# A nanobody against a prophage integrase

How do you cover a greasy patch without stranding the charges around it? That was the problem posed by this site on a prophage integrase from Escherichia coli, where aromatic and aliphatic side chains share a few strands with lysines and arginines.

The target sequence was: MALTDAKIRAAKPTDKAYKLTDGAGMFLLVHPNGSRYWRLRYRILGKEKTLALGVYPEVSLSEARTKRDEAPKTDFGGG

The starting nanobody was: DVQLVESGGGLVQPGGSLRLSCAASGDTSSIILEGWYRQAPGKQRELVATIFDDDLTFYADSVKGRFTISRDNAKNTVYLQMNSLRPEDTAVYYCNAYAFSSDDRMEDYWGQGTLVTVSS

The predicted pose of the binder on its target:
Amino acid sequence: MALTDAKIRAAKPTDKAYKLTDGAGMFLLVHPNGSRYWRLRYRILGKEKTLALGVYPEVSLSEARTKRDEAPKTDFGGG
Amino acid sequence: DVQLVESGGGLVQPGGSLRLSCAASGDTSSIILEGWYRQAPGKQRELVATIFDDDLTFYADSVKGRFTISRDNAKNTVYLQMNSLRPEDTAVYYCNAYAFSSDDRMEDYWGQGTLVTVSS
Repeated sequence: MALTDAKIRAAKPTDKAYKLTDGAGMFLLVHPNGSRYWRLRYRILGKEKTLALGVYPEVSLSEARTKRDEAPKTDFGGG
Repeated sequence: DVQLVESGGGLVQPGGSLRLSCAASGDTSSIILEGWYRQAPGKQRELVATIFDDDLTFYADSVKGRFTISRDNAKNTVYLQMNSLRPEDTAVYYCNAYAFSSDDRMEDYWGQGTLVTVSS
């Protein structure tokens, strides 16, 4: 299910990290310290990898989605 | 599945050092973060340090400046270097990994723990 700012603001840290899924491989990783990290999971040649897209709220939900949509077109091995 | 095995615990004097190791096996490429937790007798388990798949790290305030988390990707092993140990660091230390499961869901994996005792 796609995220909303309301869902993100309602998410509370727990004693363990957990994820909140947005879609197309992107999720928000909620750390016990309260920080929230954007990650993008993708598959290349049957191997799954994860790309860091930034930290919420410095990187907003809309900015994270833009980074996600731009990332599949870019060879992340280049940098 | 991911299996985690801790080692390196023991008895050490205040001010001493220990290095804990957490060897991971199984689907280790699915891990997105690893960390150390500790549980002292009669207390709740608390986060000590985290290392993310992009090498970003986090430390609890109580250990910042004394403990260092690091990773050797060739050995699939995460370390916790503990310096300037104090009696209040006495606890069972647990390695944790948060990883994608075989059905594309996330799971927490835990080691069985290694005891650290800081005492004269």

Numbering runs sequentially along each chain, not by an antibody scheme, and every replacement was in the binder. All structures and binding effects here were computed rather than measured, so they could be mistaken. Each design was built on, and compared with, the best so far, which I will call the working design.

## The aromatic contacts and CDR2

We begin with F100Q, which was predicted to bind far less strongly than the starting design. F100, in CDR3, had rested against the target's F27 and R41, and with glutamine no reliable pose emerged. A flat ring can meet both an aromatic and an arginine, which a flexible amide probably did poorly.

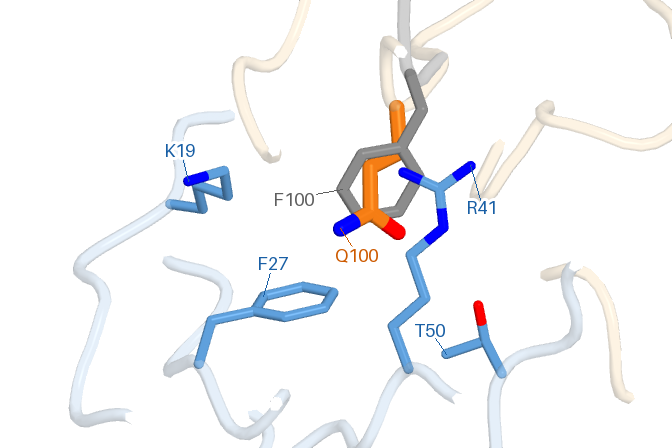
F100Q overlaid on the earlier pose near target K19, F27, R41 and T50, with the old side chain gray, the new one orange and target residues blue. Only one of the repeated predictions is pictured each time, with dashes for its possible hydrogen bonds; some don't hold up in repeat predictions, and the text doesn't count them.

For F52Y with Y98F, predicted affinity was badly compromised. F52, in CDR2, had lain against target L29, H31 and Y37, while Y98, in CDR3, touched target A17, Y18 and L29 and hydrogen-bonded to the backbone of K19. One ring gained a hydroxyl and the other lost one; the uncertain pose could not tell us which mattered.

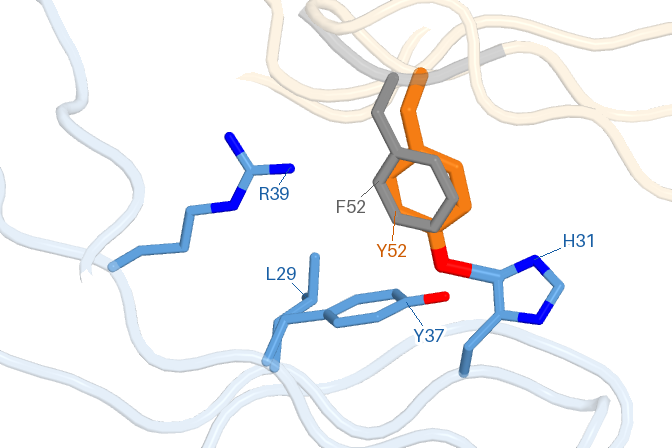
F52Y beside target L29, H31, Y37 and R39.

Introduced into CDR2, T50Q gave a much lower computed affinity. The threonine had both touched and hydrogen-bonded to target H31, and the variant could not be placed with confidence. Glutamine also forms hydrogen bonds, but its reach may have been too long.

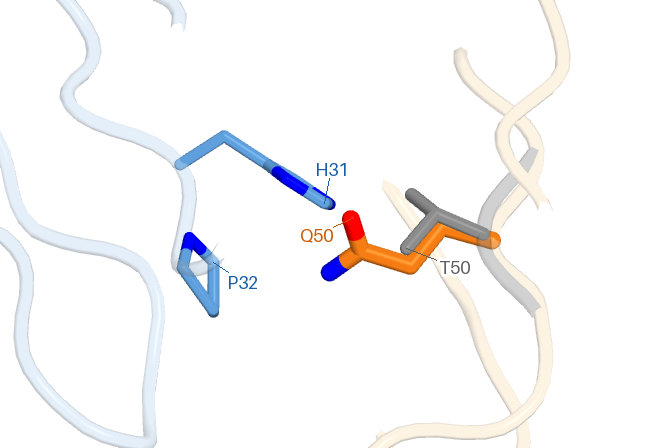
T50Q overlaid on the earlier pose, near target H31 and P32.

Next came D53Q with D54M, a variant expected to bind far more weakly. Both CDR2 aspartates had formed salt bridges with target R39. Removing their charges together plausibly left that arginine without a partner, though the model offered no dependable pose.

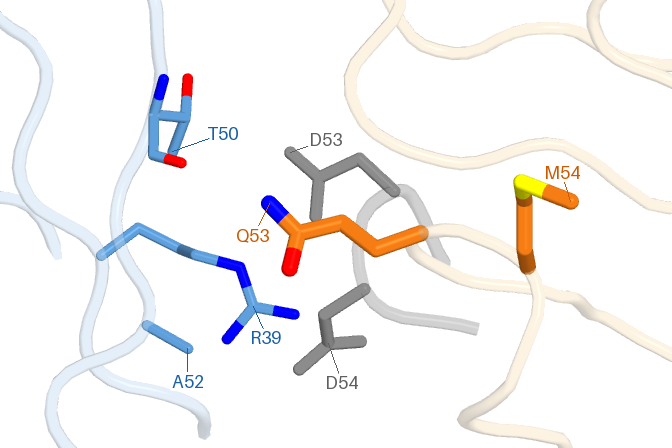
D53Q and D54M overlaid on the earlier pose, near target R39, T50 and A52.

With F100Y, predicted affinity fell, though less severely than with glutamine. The pose was again uncertain. Keeping the ring perhaps preserved some fit against target F27 and R41, while the hydroxyl added unwelcome bulk or polarity.

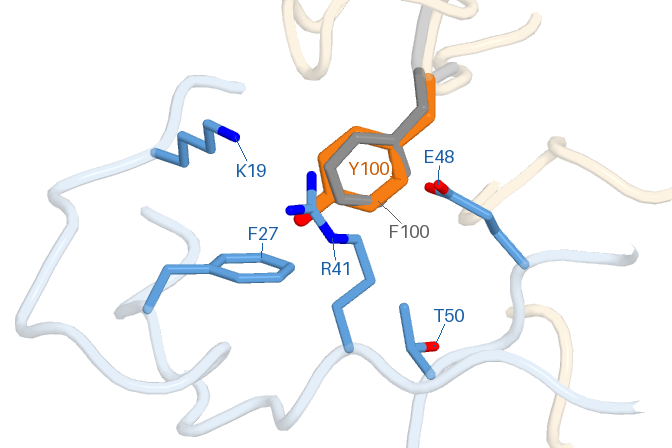
F100Y among target K19, F27, R41, E48 and T50.

## Around the target's K19 and H31

Introduced together, I32Y and Y98L improved the predicted affinity, and this became the working design. In CDR1, I32 had touched target F27 and L29; tyrosine kept F27 and reached K19 instead of L29. L98 retained only target A17, giving up the backbone hydrogen bond.

The framework shifted too. Binder R45 formed a salt bridge with target D15, and binder Y37 moved its hydrogen bond from the backbone of D15 to that of A17. Some CDR2 packing on target H31 was lost. Neither replacement could be credited alone.

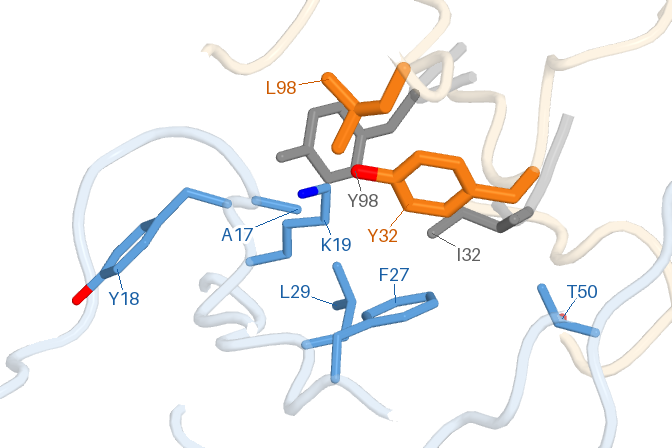
I32Y and Y98L with target A17, Y18, K19, F27, L29 and T50.

When M106L was assessed, it was predicted to bind much less strongly than the working design. This CDR3 methionine had leaned on target Y18, and the variant had no trustworthy pose. Branched leucine may have fitted poorly in these particular surroundings.

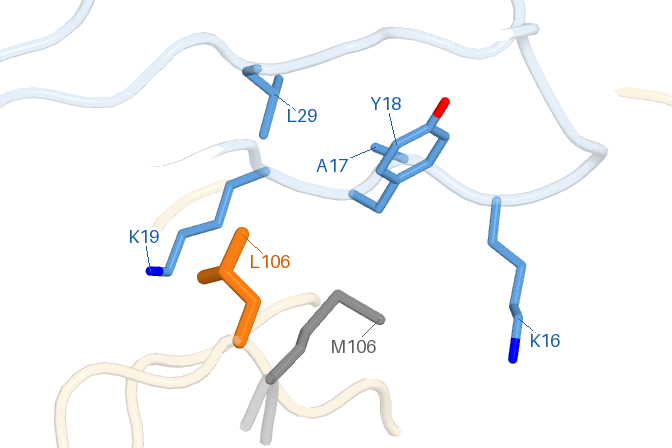
M106L near target K16, A17, Y18, K19 and L29.

For F58N, computed affinity improved, and the replacement was carried forward. The CDR2 phenylalanine had covered target H31 and N33. Asparagine still touched H31 and added a hydrogen bond to target Y37, while binder L47 and T50 gained packing on H31. A small amide apparently suited these polar rings and let its neighbors approach.

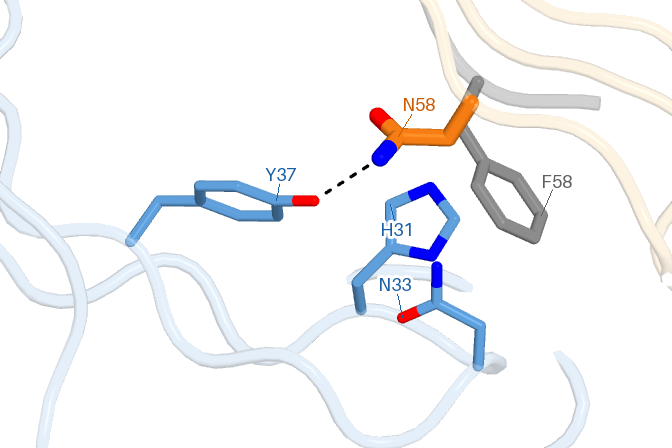
F58N beside target H31, N33 and Y37.

Bringing in Y32W, N58D and M106I together cut the predicted affinity sharply, leaving no convincing pose. This enlarged the ring beside target K19 and F27, put a charge beside H31 and Y37, and branched the chain beside Y18 and K19. Any of them could have been responsible.

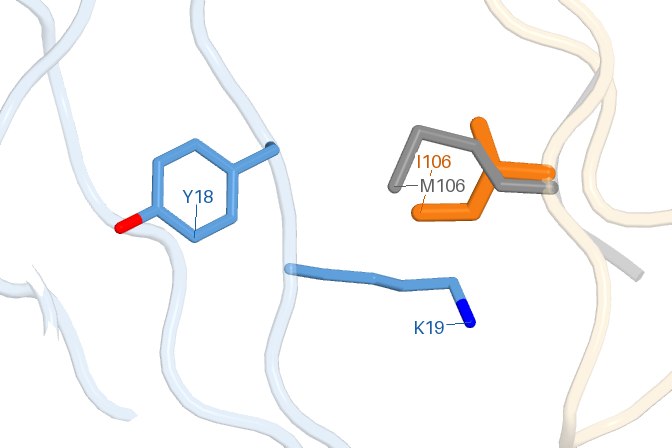
M106I overlaid on the earlier pose, near target Y18 and K19.

## CDR1 and its neighbors

The S29A and L33H variant was modelled as binding far more weakly. S29 had only grazed target E48, whereas L33 had made a hydrophobic contact with target L29. I would suspect the polar histidine, but paired replacements and an unresolved pose left that unproven.

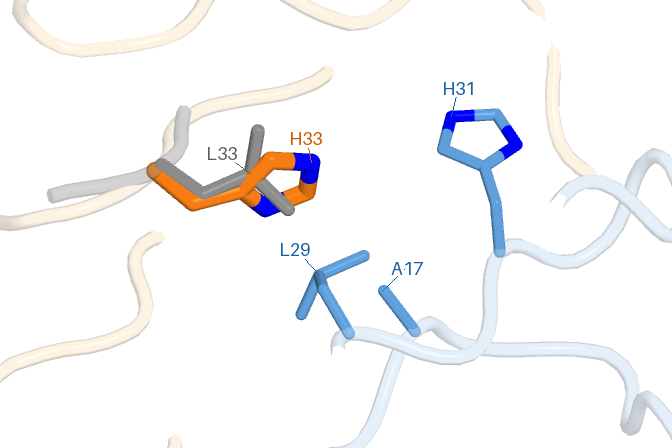
L33H overlaid on the earlier pose, near target A17, L29 and H31.

For M106L, now tried with N58 present, predicted affinity was again severely compromised. Methionine had been touching target Y18 and K19, and the leucine variant found no secure placement. The change at 58 had evidently not made leucine acceptable.

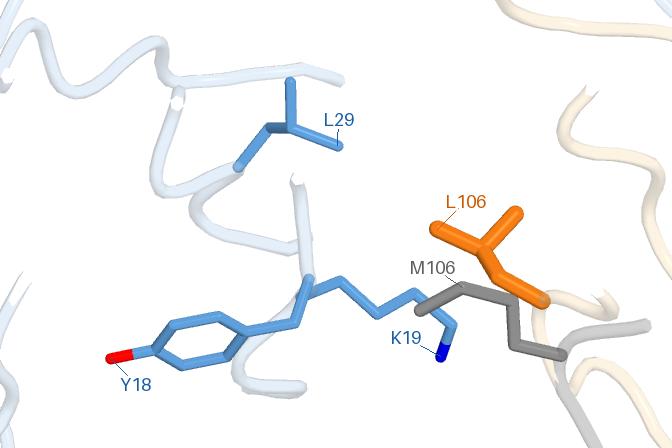
M106L near target Y18, K19 and L29.

Introduced as a set, Y32W, L33I and L56F gave a far lower expected affinity. The old side chains had met target K19 and F27, L29, and Y37, respectively. All the new ones were hydrophobic, so size or shape seemed the likelier problem, although no firm pose showed where.

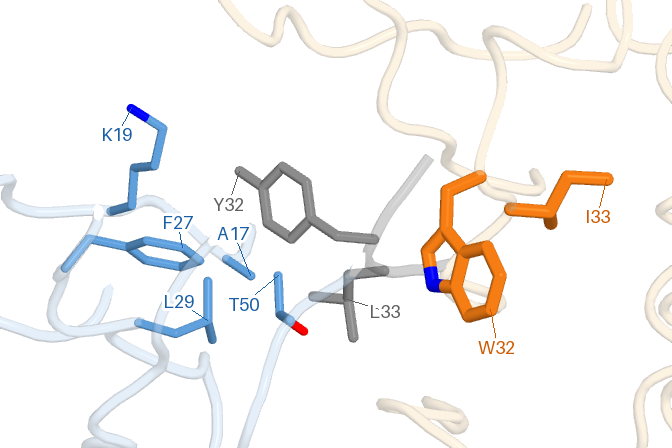
Y32W and L33I overlaid on the earlier pose, near target A17, K19, F27, L29 and T50.

Y32F with L56M was predicted to bind more strongly, and both joined the working design. Without its hydroxyl, the ring at 32 kept target F27 and exchanged K19 for T50, while methionine kept leucine's contact with target Y37. Binder S29 gained a backbone-to-backbone hydrogen bond with target E48, which binder F100 also reached, though binder Y37 lost its bond to target A17. CDR1 may have settled better against the strand, but the credit stayed with the pair.

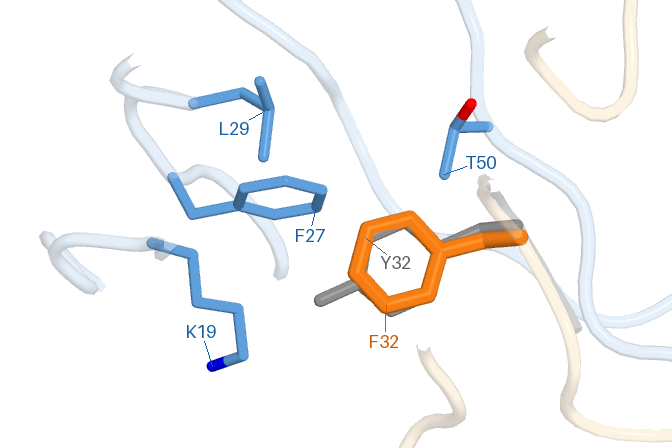
Y32F with target K19, F27, L29 and T50.

For S29P with I31S, computed affinity dropped steeply and the pose became unreliable. S29 had been touching target K47 and pairing with the backbone of E48, which binder I31 merely brushed. Proline has no backbone NH and restricts the chain, so it could have disrupted that pairing, although I31S may have contributed.

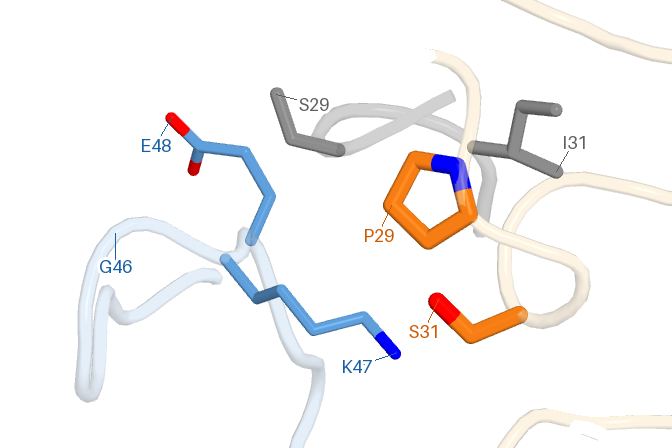
S29P and I31S overlaid on the earlier pose, near target G46, K47 and E48.

## Across the hydrophobic patch

Introducing L33V and M56V greatly reduced the predicted affinity, and here we had a pose to read. V33 no longer held target L29, and V56 left target Y37, just skimming R39 and A52. Binder D54 and M106 found new contacts, but the S29 backbone bond and the R45 salt bridge disappeared. The valines were probably too short to maintain the earlier fit.

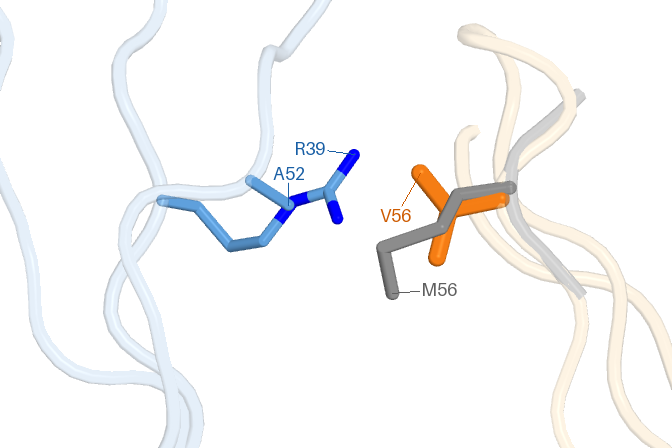
M56V near target R39 and A52, with the old binder overlaid on the new pose.

The variant combining L98A, R105F and M106L was predicted to bind more strongly and became the working design. A98 gave up leucine's contact with target A17, and F105 made no lasting contact where arginine had grazed target K19. L106 touched Y18 and K19, as methionine had. The gains lay elsewhere: binder F32 reached target L29, N58 hydrogen-bonded to H31, and D104 formed a salt bridge with K19.

Notice that M106L alone had twice been strongly disfavored. Its companions may have let CDR3 resettle, but positions 32 and 56 had also changed since then, so the cause was not isolated.

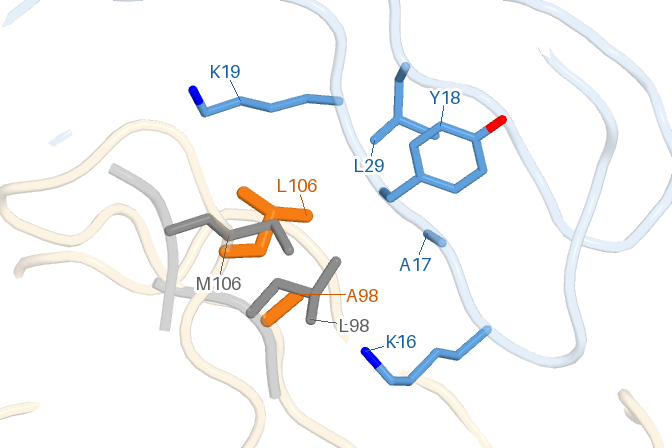
M106L and L98A near target K16, A17, Y18, K19 and L29.

For L33V with F100W, predicted affinity was heavily compromised, with no credible pose. L33 had rested on target L29, and F100 had nestled among target K19, F27, R41, E48 and T50. Valine may have fallen short, tryptophan may have crowded its site, or both.

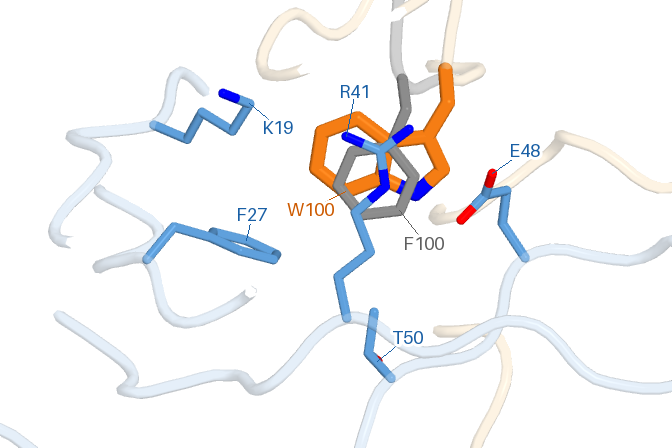
F100W overlaid on the earlier pose, among target K19, F27, R41, E48 and T50.

## The interface as a whole

The best design carried I32F, L56M, F58N, Y98A, R105F and M106L. It had a confidently modelled interface and was predicted to bind far better than the start.

Its sequence was: DVQLVESGGGLVQPGGSLRLSCAASGDTSSIFLEGWYRQAPGKQRELVATIFDDDMTNYADSVKGRFTISRDNAKNTVYLQMNSLRPEDTAVYYCNAAAFSSDDFLEDYWGQGTLVTVSS

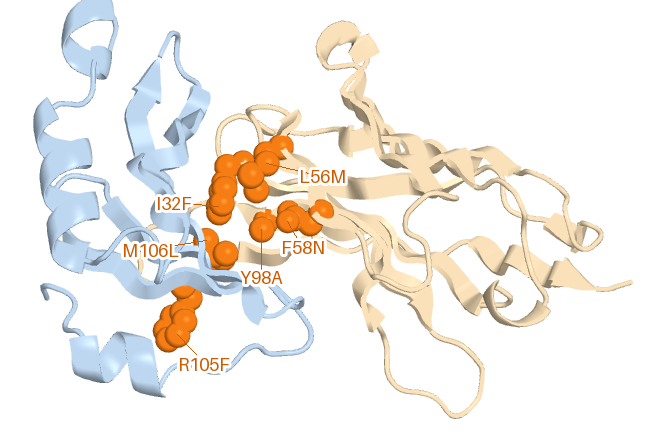
The final complex, with the target pale blue, the binder pale orange and side chains that differ from the start as orange spheres.

So what did this target want? The predictions favored a hydrophobic center: binder F32 and F100 against target F27, L33 and F52 against L29, and M56 reaching Y37. Around it they favored short polar side chains, with binder T50 and N58 bonding to target H31, and the S29 backbone paired with target E48. Binder aspartates answered the positive charges, D54 at R39, D104 at K19 and D108 at K16, while D53 ended up hydrogen-bonded to target T50.

The clearest things to avoid were glutamine at binder positions 50 and 100 and tyrosine at 100. Tryptophan at 32 or 100, any substitute tried for L33, valine at 56, proline at 29 and neutralizing both 53 and 54 also fared badly, though only in combinations. Leucine at 106 was favored only in one setting, with A98 and F105 beside it.